Scientist: The target is a head decoration protein from Eubacteriales.

Target sequence: MYFKQTEYESSPEFLASQHYINFTTTISDVGVRADENGRKYVLAGTVIGADGKAATTSTVSSQAVIGILFSTVDVTHGPQPGALMAEGYVIEARLKQAIDNSGTLQEEIKTSLTTKCPKITLR

Starting binder: SSENQRFMRQMLEQFMEQVENGEFSDEELEALREYLYMLMESAGDILNEELRELIRRIIAAIERRLQ

The predicted pose of the binder on its target:
Amino acid sequence: MYFKQTEYESSPEFLASQHYINFTTTISDVGVRADENGRKYVLAGTVIGADGKAATTSTVSSQAVIGILFSTVDVTHGPQPGALMAEGYVIEARLKQAIDNSGTLQEEIKTSLTTKCPKITLR
Amino acid sequence: SSENQRFMRQMLEQFMEQVENGEFSDEELEALREYLYMLMESAGDILNEELRELIRRIIAAIERRLQ
Repeated sequence: MYFKQTEYESSPEFLASQHYINFTTTISDVGVRADENGRKYVLAGTVIGADGKAATTSTVSSQAVIGILFSTVDVTHGPQPGALMAEGYVIEARLKQAIDNSGTLQEEIKTSLTTKCPKITLR
Repeated sequence: SSENQRFMRQMLEQFMEQVENGEFSDEELEALREYLYMLMESAGDILNEELRELIRRIIAAIERRLQ
């Protein structure tokens, strides 16, 4: 399992500090739409639910969120290992939202994140 | 749902394997233990008895390695 921060040009833009703890987990391809090139991506900054999928306002009413995806994962060929951030400091405005494209974390997802992931601090 | 339980089982089984293989530092083991307690509190509605027992076994394995 990769656990330590790797400092190089691709640090996630949502980090508010260099302190974080990641765990490797499986990121689901279910519900992920292919792009114009046939590739399926789950983007860094996506809030992940207990089902291994991007959280939605409908899923967070019955499922805990478990962390934030640290690096983009290509799931074109099925579920793939990804780095799930369980602890750290994030810039809320930079989290990825599947629902409204505003760059604003949906209230229901934000509530689940702050109550279920107390080691993740929103800035 | 059964999909959530399958995902959670897969994640927890990977954690157990990594703990048993000695792949975590002491700091990482402490963080994982804390994360597992958080899951017990926040994902408890999703966790069936099998998954709760798996979490307890992982925590016990962590504690043995931290001694």

All structures and binding outcomes here are computed rather than measured.

The first round is F15V, in the binder's first helix, where F15 rests against target F23. Should we expect the binder to improve?

Colleague: No, expect a steep decline. The variant has no reliably predicted placement on the target. Valine is probably too short to replace the contact between aromatic rings.

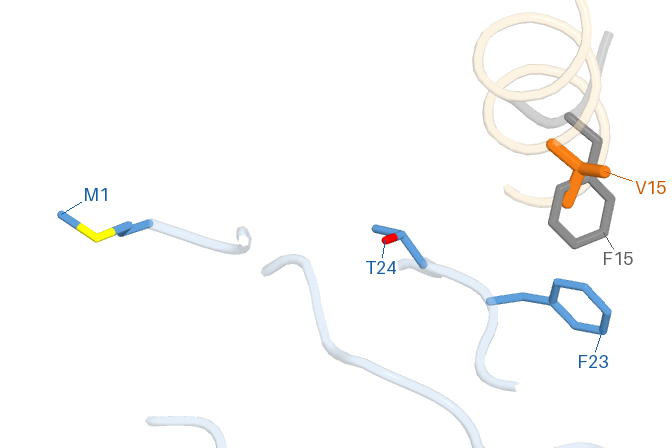
F15V near target M1, F23 and T24, with the old side chain gray, the new one orange and target residues blue. Here and below, any dashes link polar atoms that lie close in one sampled model; the description keeps to bonds found in a majority of the models.

Scientist: In the same helix, F7 lies against target A50, D51, G52 and I66. Does F7D improve or worsen binding?

Colleague: It worsens predicted binding. The binder shifts, D7 touches target T26 instead, and hydrogen bonds to target T26 and I66 disappear. A short, negative side chain likely fits poorly beside the target's D51.

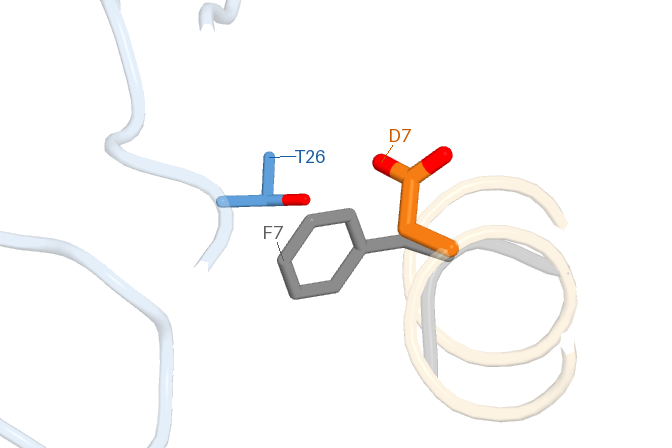
F7D near target T26, with the old binder laid onto the new pose.

Scientist: Q18, also in the first helix, has no consistent target contact. I need something at least as good as the working design. Does Q18L clear that bar?

Colleague: No, it is predicted to fall far short, with no dependable binding arrangement. The contacts don't explain why.

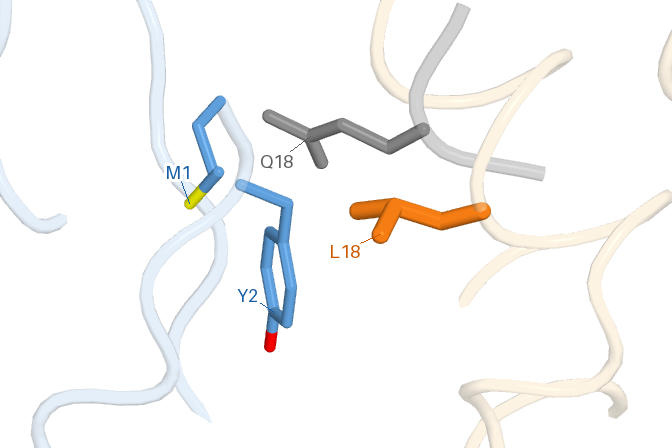
Q18L near target M1 and Y2.

Scientist: N4 touches target D51 and hydrogen-bonds to target Q63, while L39, in the second helix, grazes target I66. With N4A+L39I, would the complex be more or less stable?

Colleague: Much more stable, by prediction, so this becomes the working design. A4 keeps only the D51 contact, I39 settles against I66, and binder F24 meets target F23, though S42 loses a backbone hydrogen bond. Closer hydrophobic packing may help, but neither swap can be credited alone.

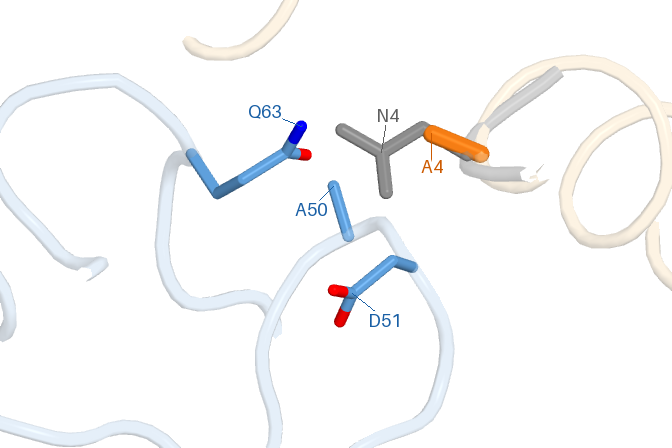
N4A near target A50, D51 and Q63.

Scientist: S42, in the second helix, still touches target K116 and hydrogen-bonds to its backbone. Would S42Y make the binder better?

Colleague: Probably not; it looks worse. Tyrosine touches K116 without the hydrogen bond, and binder I39 loses target I66. The bulky ring may hold the helix away.

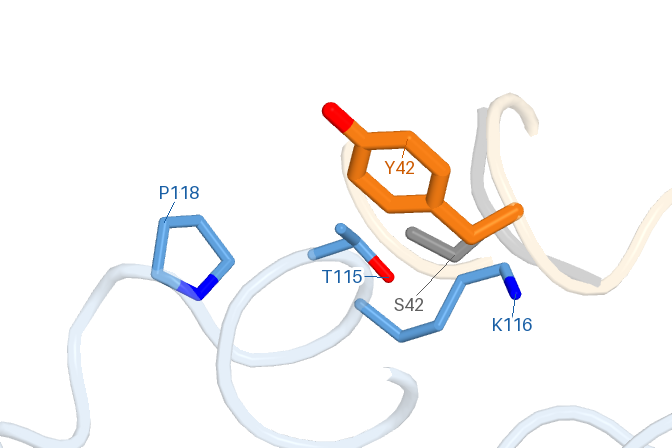
S42Y near target T115, K116 and P118.

Scientist: Next door, A43 only brushes target A50 and A64. If we introduced A43N, should we expect an improvement?

Colleague: No, expect no meaningful change, so alanine stays. Asparagine brushes the same residues, suggesting some spare room here.

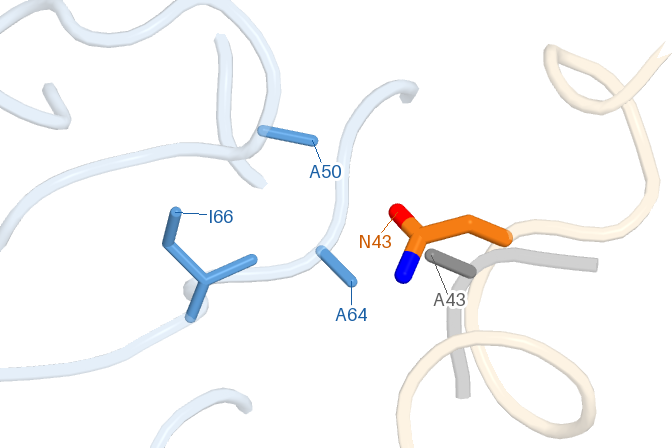
A43N near target A50, A64 and I66.

Scientist: In that helix, E34 forms a salt bridge with target K119 but sits near the similarly charged target E87, and I39 rests on target I66. Can you tell me whether E34D+I39V helps or hurts?

Colleague: It hurts predicted binding. D34 keeps the salt bridge and avoids E87, but V39 has no lasting contact, and binder Q10 loses its hydrogen bond to target T26. Valine's shorter reach is a plausible cause, though the swaps aren't separated.

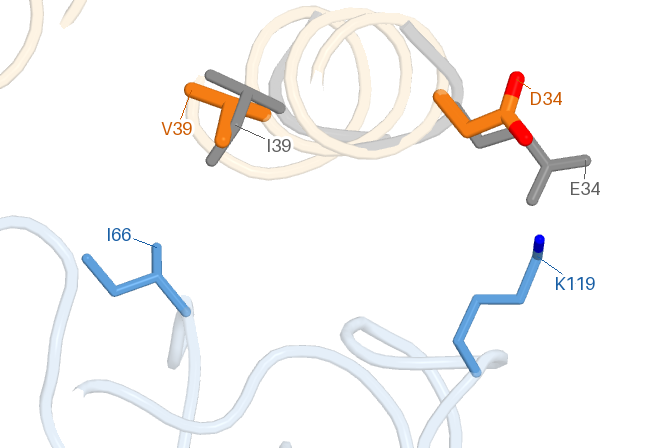
E34D+I39V near target I66 and K119.

Scientist: F24, in the binder's loop, touches target F23, and M38, in the second helix, touches target K116 and P118. Does F24M+M38Y at least match the working design?

Colleague: No, it is predicted to fall short. M24 still reaches F23, while Y38 keeps P118 but loses K116. Either losing the ring at 24 or adding a rigid one at 38 could be responsible.

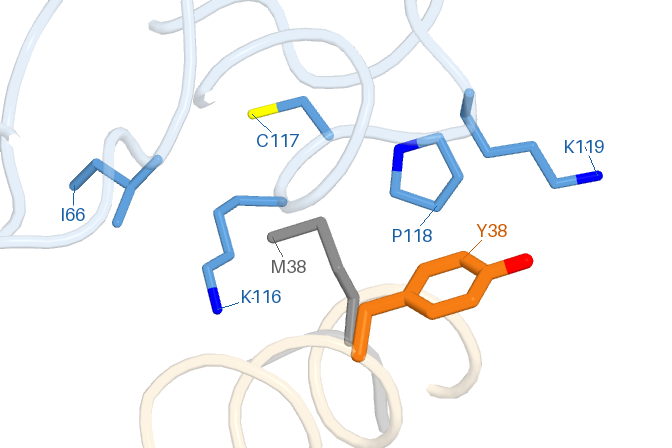
M38Y near target I66, K116, C117, P118 and K119.

Scientist: Back to F7, against target A50, D51, G52 and I66. Would F7H make the complex more or less stable?

Colleague: More stable in the prediction, and H7 joins the working design. It gives up I66 but keeps the other contacts, and hydrogen-bonds to target T25 and the backbones of T26 and A50. Binder S42 also regains its backbone bond to target K116. Histidine likely suits this site by offering both a flat ring, which aspartate lacks, and polar nitrogens, which phenylalanine lacks.

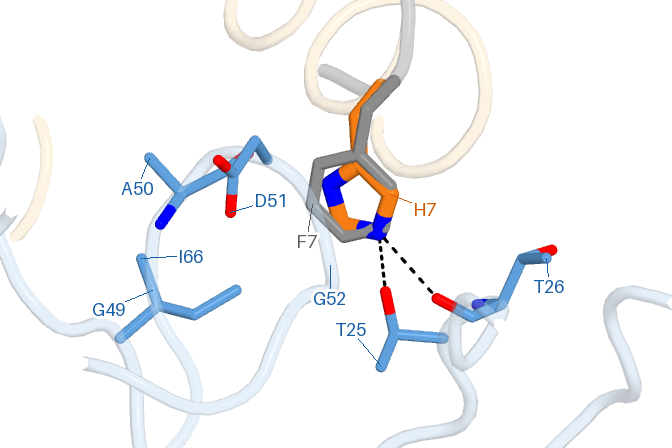
F7H near target T25, T26, A50, D51, G52 and I66.

Scientist: A4 now sits against target A50 and D51. Would A4P make the binder better?

Colleague: Probably not; it looks unchanged, and alanine stays. Proline retains only D51. It may be tolerated because a helix's first turn doesn't need the backbone NH that proline lacks.

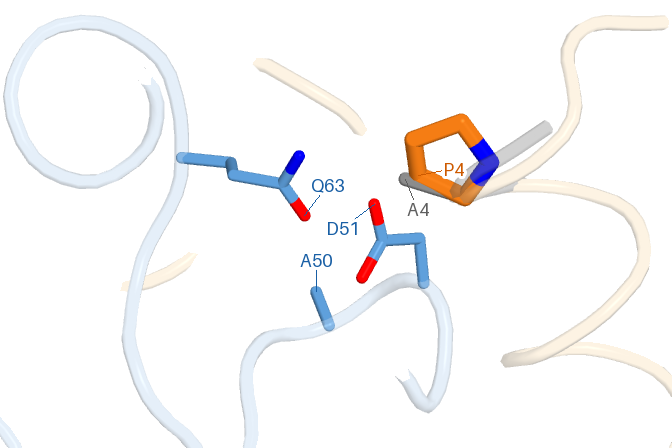
A4P near target A50, D51 and Q63.

Scientist: With H7 in place, A43 just skims target A64. Should we expect A43N to improve this version?

Colleague: No, expect about the same result, so it isn't kept. N43 skims target A50 and A64. Binder M8 loses its contact with A50, and S42 its backbone bond to target K116, apparently at little cost.

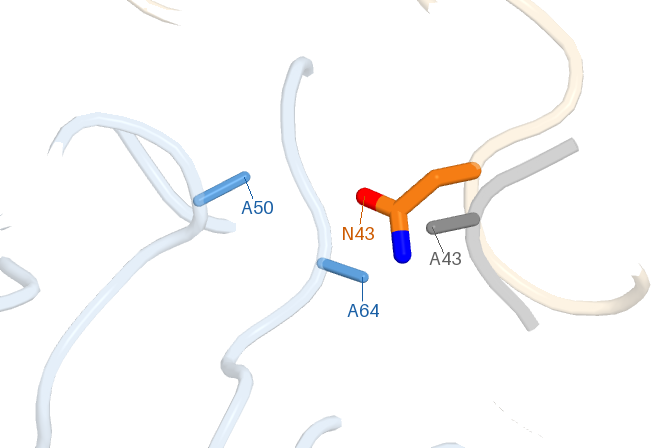
A43N near target A50 and A64.

Scientist: A31, early in the second helix, lies against target I21. Does A31W improve or worsen binding?

Colleague: It greatly worsens predicted binding. Tryptophan touches target I21, A86 and K119 and hydrogen-bonds to E87. However, binder L32 loses target F23, M11 moves from target T25 to F23, and Q10 loses its bond to target T26. The large ring probably gains its contacts by disturbing its neighbors' fit.

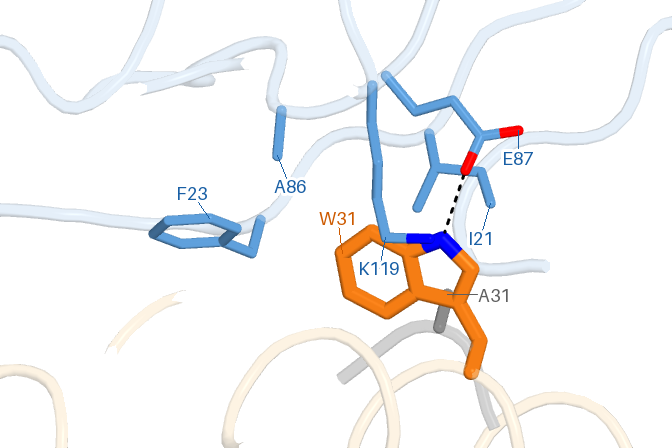
A31W near target I21, F23, A86, E87 and K119.

Scientist: One helical turn along, Y35 contacts target F23 and A86 and hydrogen-bonds to the backbone of target I66. Is Y35M at least as good as the working design?

Colleague: No, it is predicted to fall well short, and the binder can't be placed with any certainty. Methionine has neither the ring nor the hydroxyl, which together probably anchor this helix.

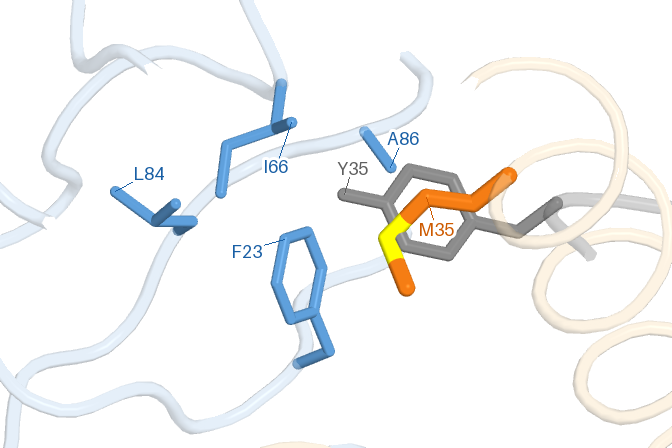
Y35M near target F23, I66, L84 and A86.

Scientist: A31 touches target I21, and its neighbor L32 touches target F23. If A31I+L32K went in, would the complex be more or less stable?

Colleague: Far less stable, by prediction, with no trustworthy pose. Isoleucine may crowd position 31, as tryptophan seems to, or lysine may bring charge into a hydrophobic patch. This round can't distinguish them.

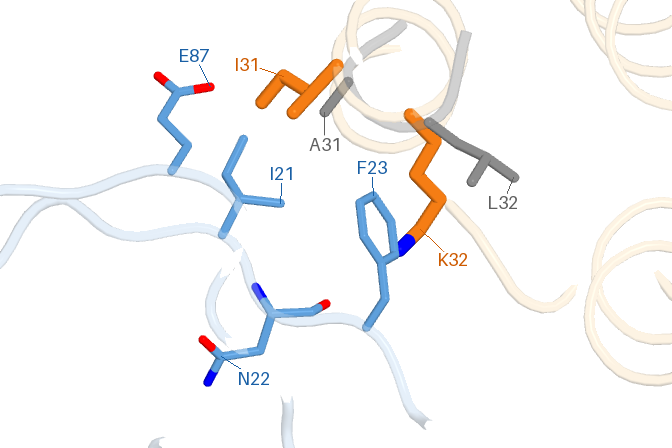
A31I+L32K near target I21, N22, F23 and E87, with the variant laid onto the earlier design's pose.

Scientist: At the start of the first helix, E3 forms a salt bridge with target K53 but lies near the negative target D51. Would E3V make the binder better?

Colleague: Probably not; it looks unchanged, so glutamate stays. Valine makes only glancing contact with both. Losing the attraction and the repulsion together may roughly cancel out.

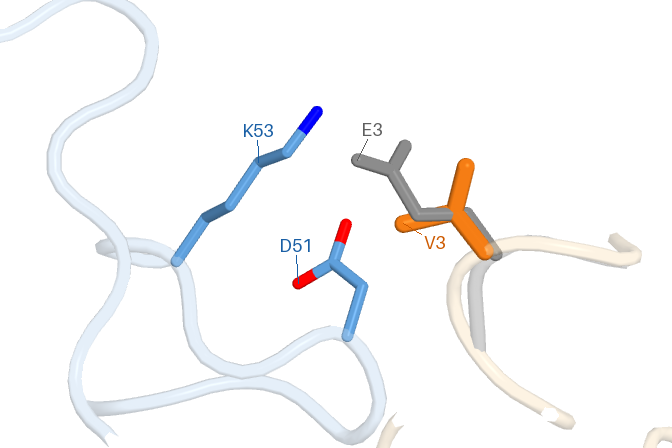
E3V near target D51 and K53.

Scientist: E28, near the start of the second helix, hardly reaches target F23. If we introduced E28P, should we expect an improvement?

Colleague: No, expect a large decline. Proline has the same faint contact, so the contacts offer no explanation. Its rigid backbone might distort this end of the helix.

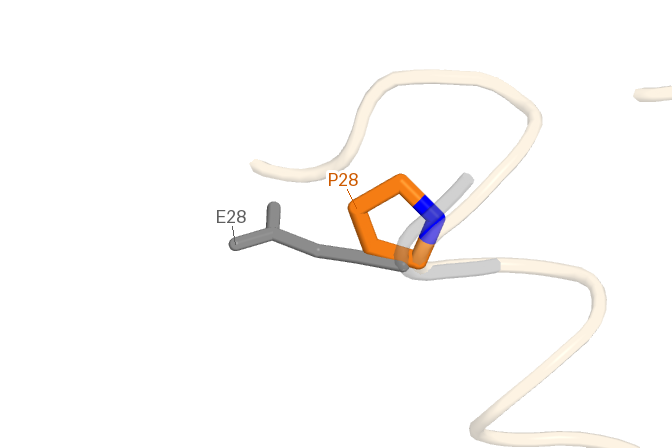
E28P, with no target residue close enough to be drawn.

Scientist: M38 now lies against target C117 and P118. Can you tell me whether M38Q improves or worsens binding?

Colleague: It improves predicted binding and is kept. Glutamine loses C117, stays against P118 and hydrogen-bonds to the backbone of target K116. It is slender and flexible like methionine, and its amide likely satisfies an exposed backbone group.

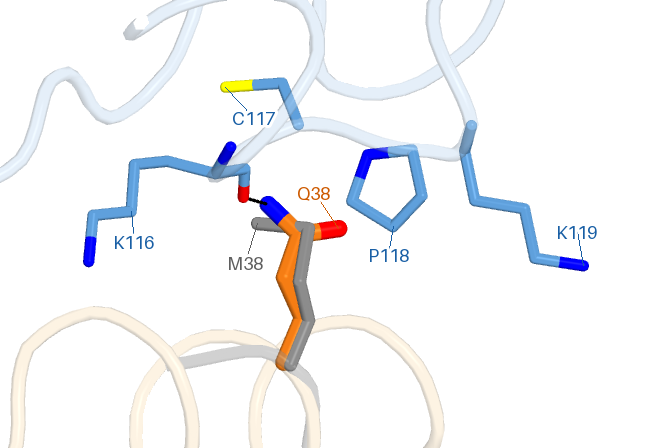
M38Q near target K116, C117, P118 and K119.

Scientist: Which design is best overall?

Colleague: The one carrying N4A+F7H+M38Q+L39I. It is predicted to bind far better than the start, with a confidently modelled interface.

Final binder: SSEAQRHMRQMLEQFMEQVENGEFSDEELEALREYLYQIMESAGDILNEELRELIRRIIAAIERRLQ

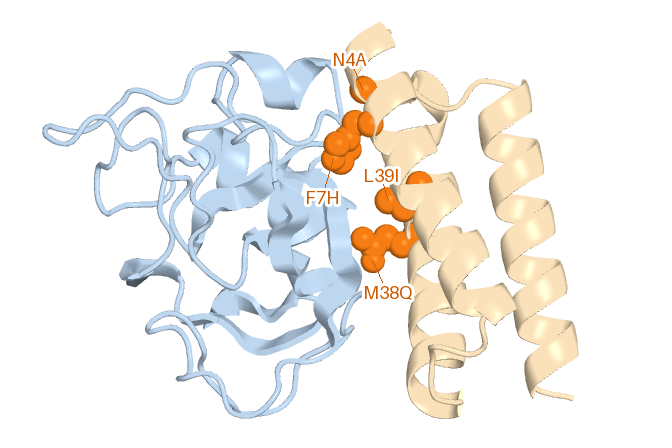
The whole final complex, with the target pale blue, the binder pale orange and side chains that differ from the start as orange spheres.

Scientist: So what does this target want from a binder?

Colleague: The predictions favor a hydrophobic cluster around target F23, made of binder F15, F24, L32 and Y35. The clearest evidence is for keeping F15 and Y35 aromatic. They also favor a small residue at 31 against target I21, and isoleucine at 39 against target I66, although position 39 only changes alongside other swaps.

Around that cluster, they favor polar side chains that reach the target's backbone: histidine at 7 for target T26 and A50, and glutamine at 38 and a small serine at 42 for target K116. Binder positions 3, 4 and 43 tolerate the alternatives tried.

The predictions argue against aspartate at 7, bulky rings at 31 or 42, and proline at 28. They also disfavor leucine at 18, even though the glutamine there has no regular contact with the target.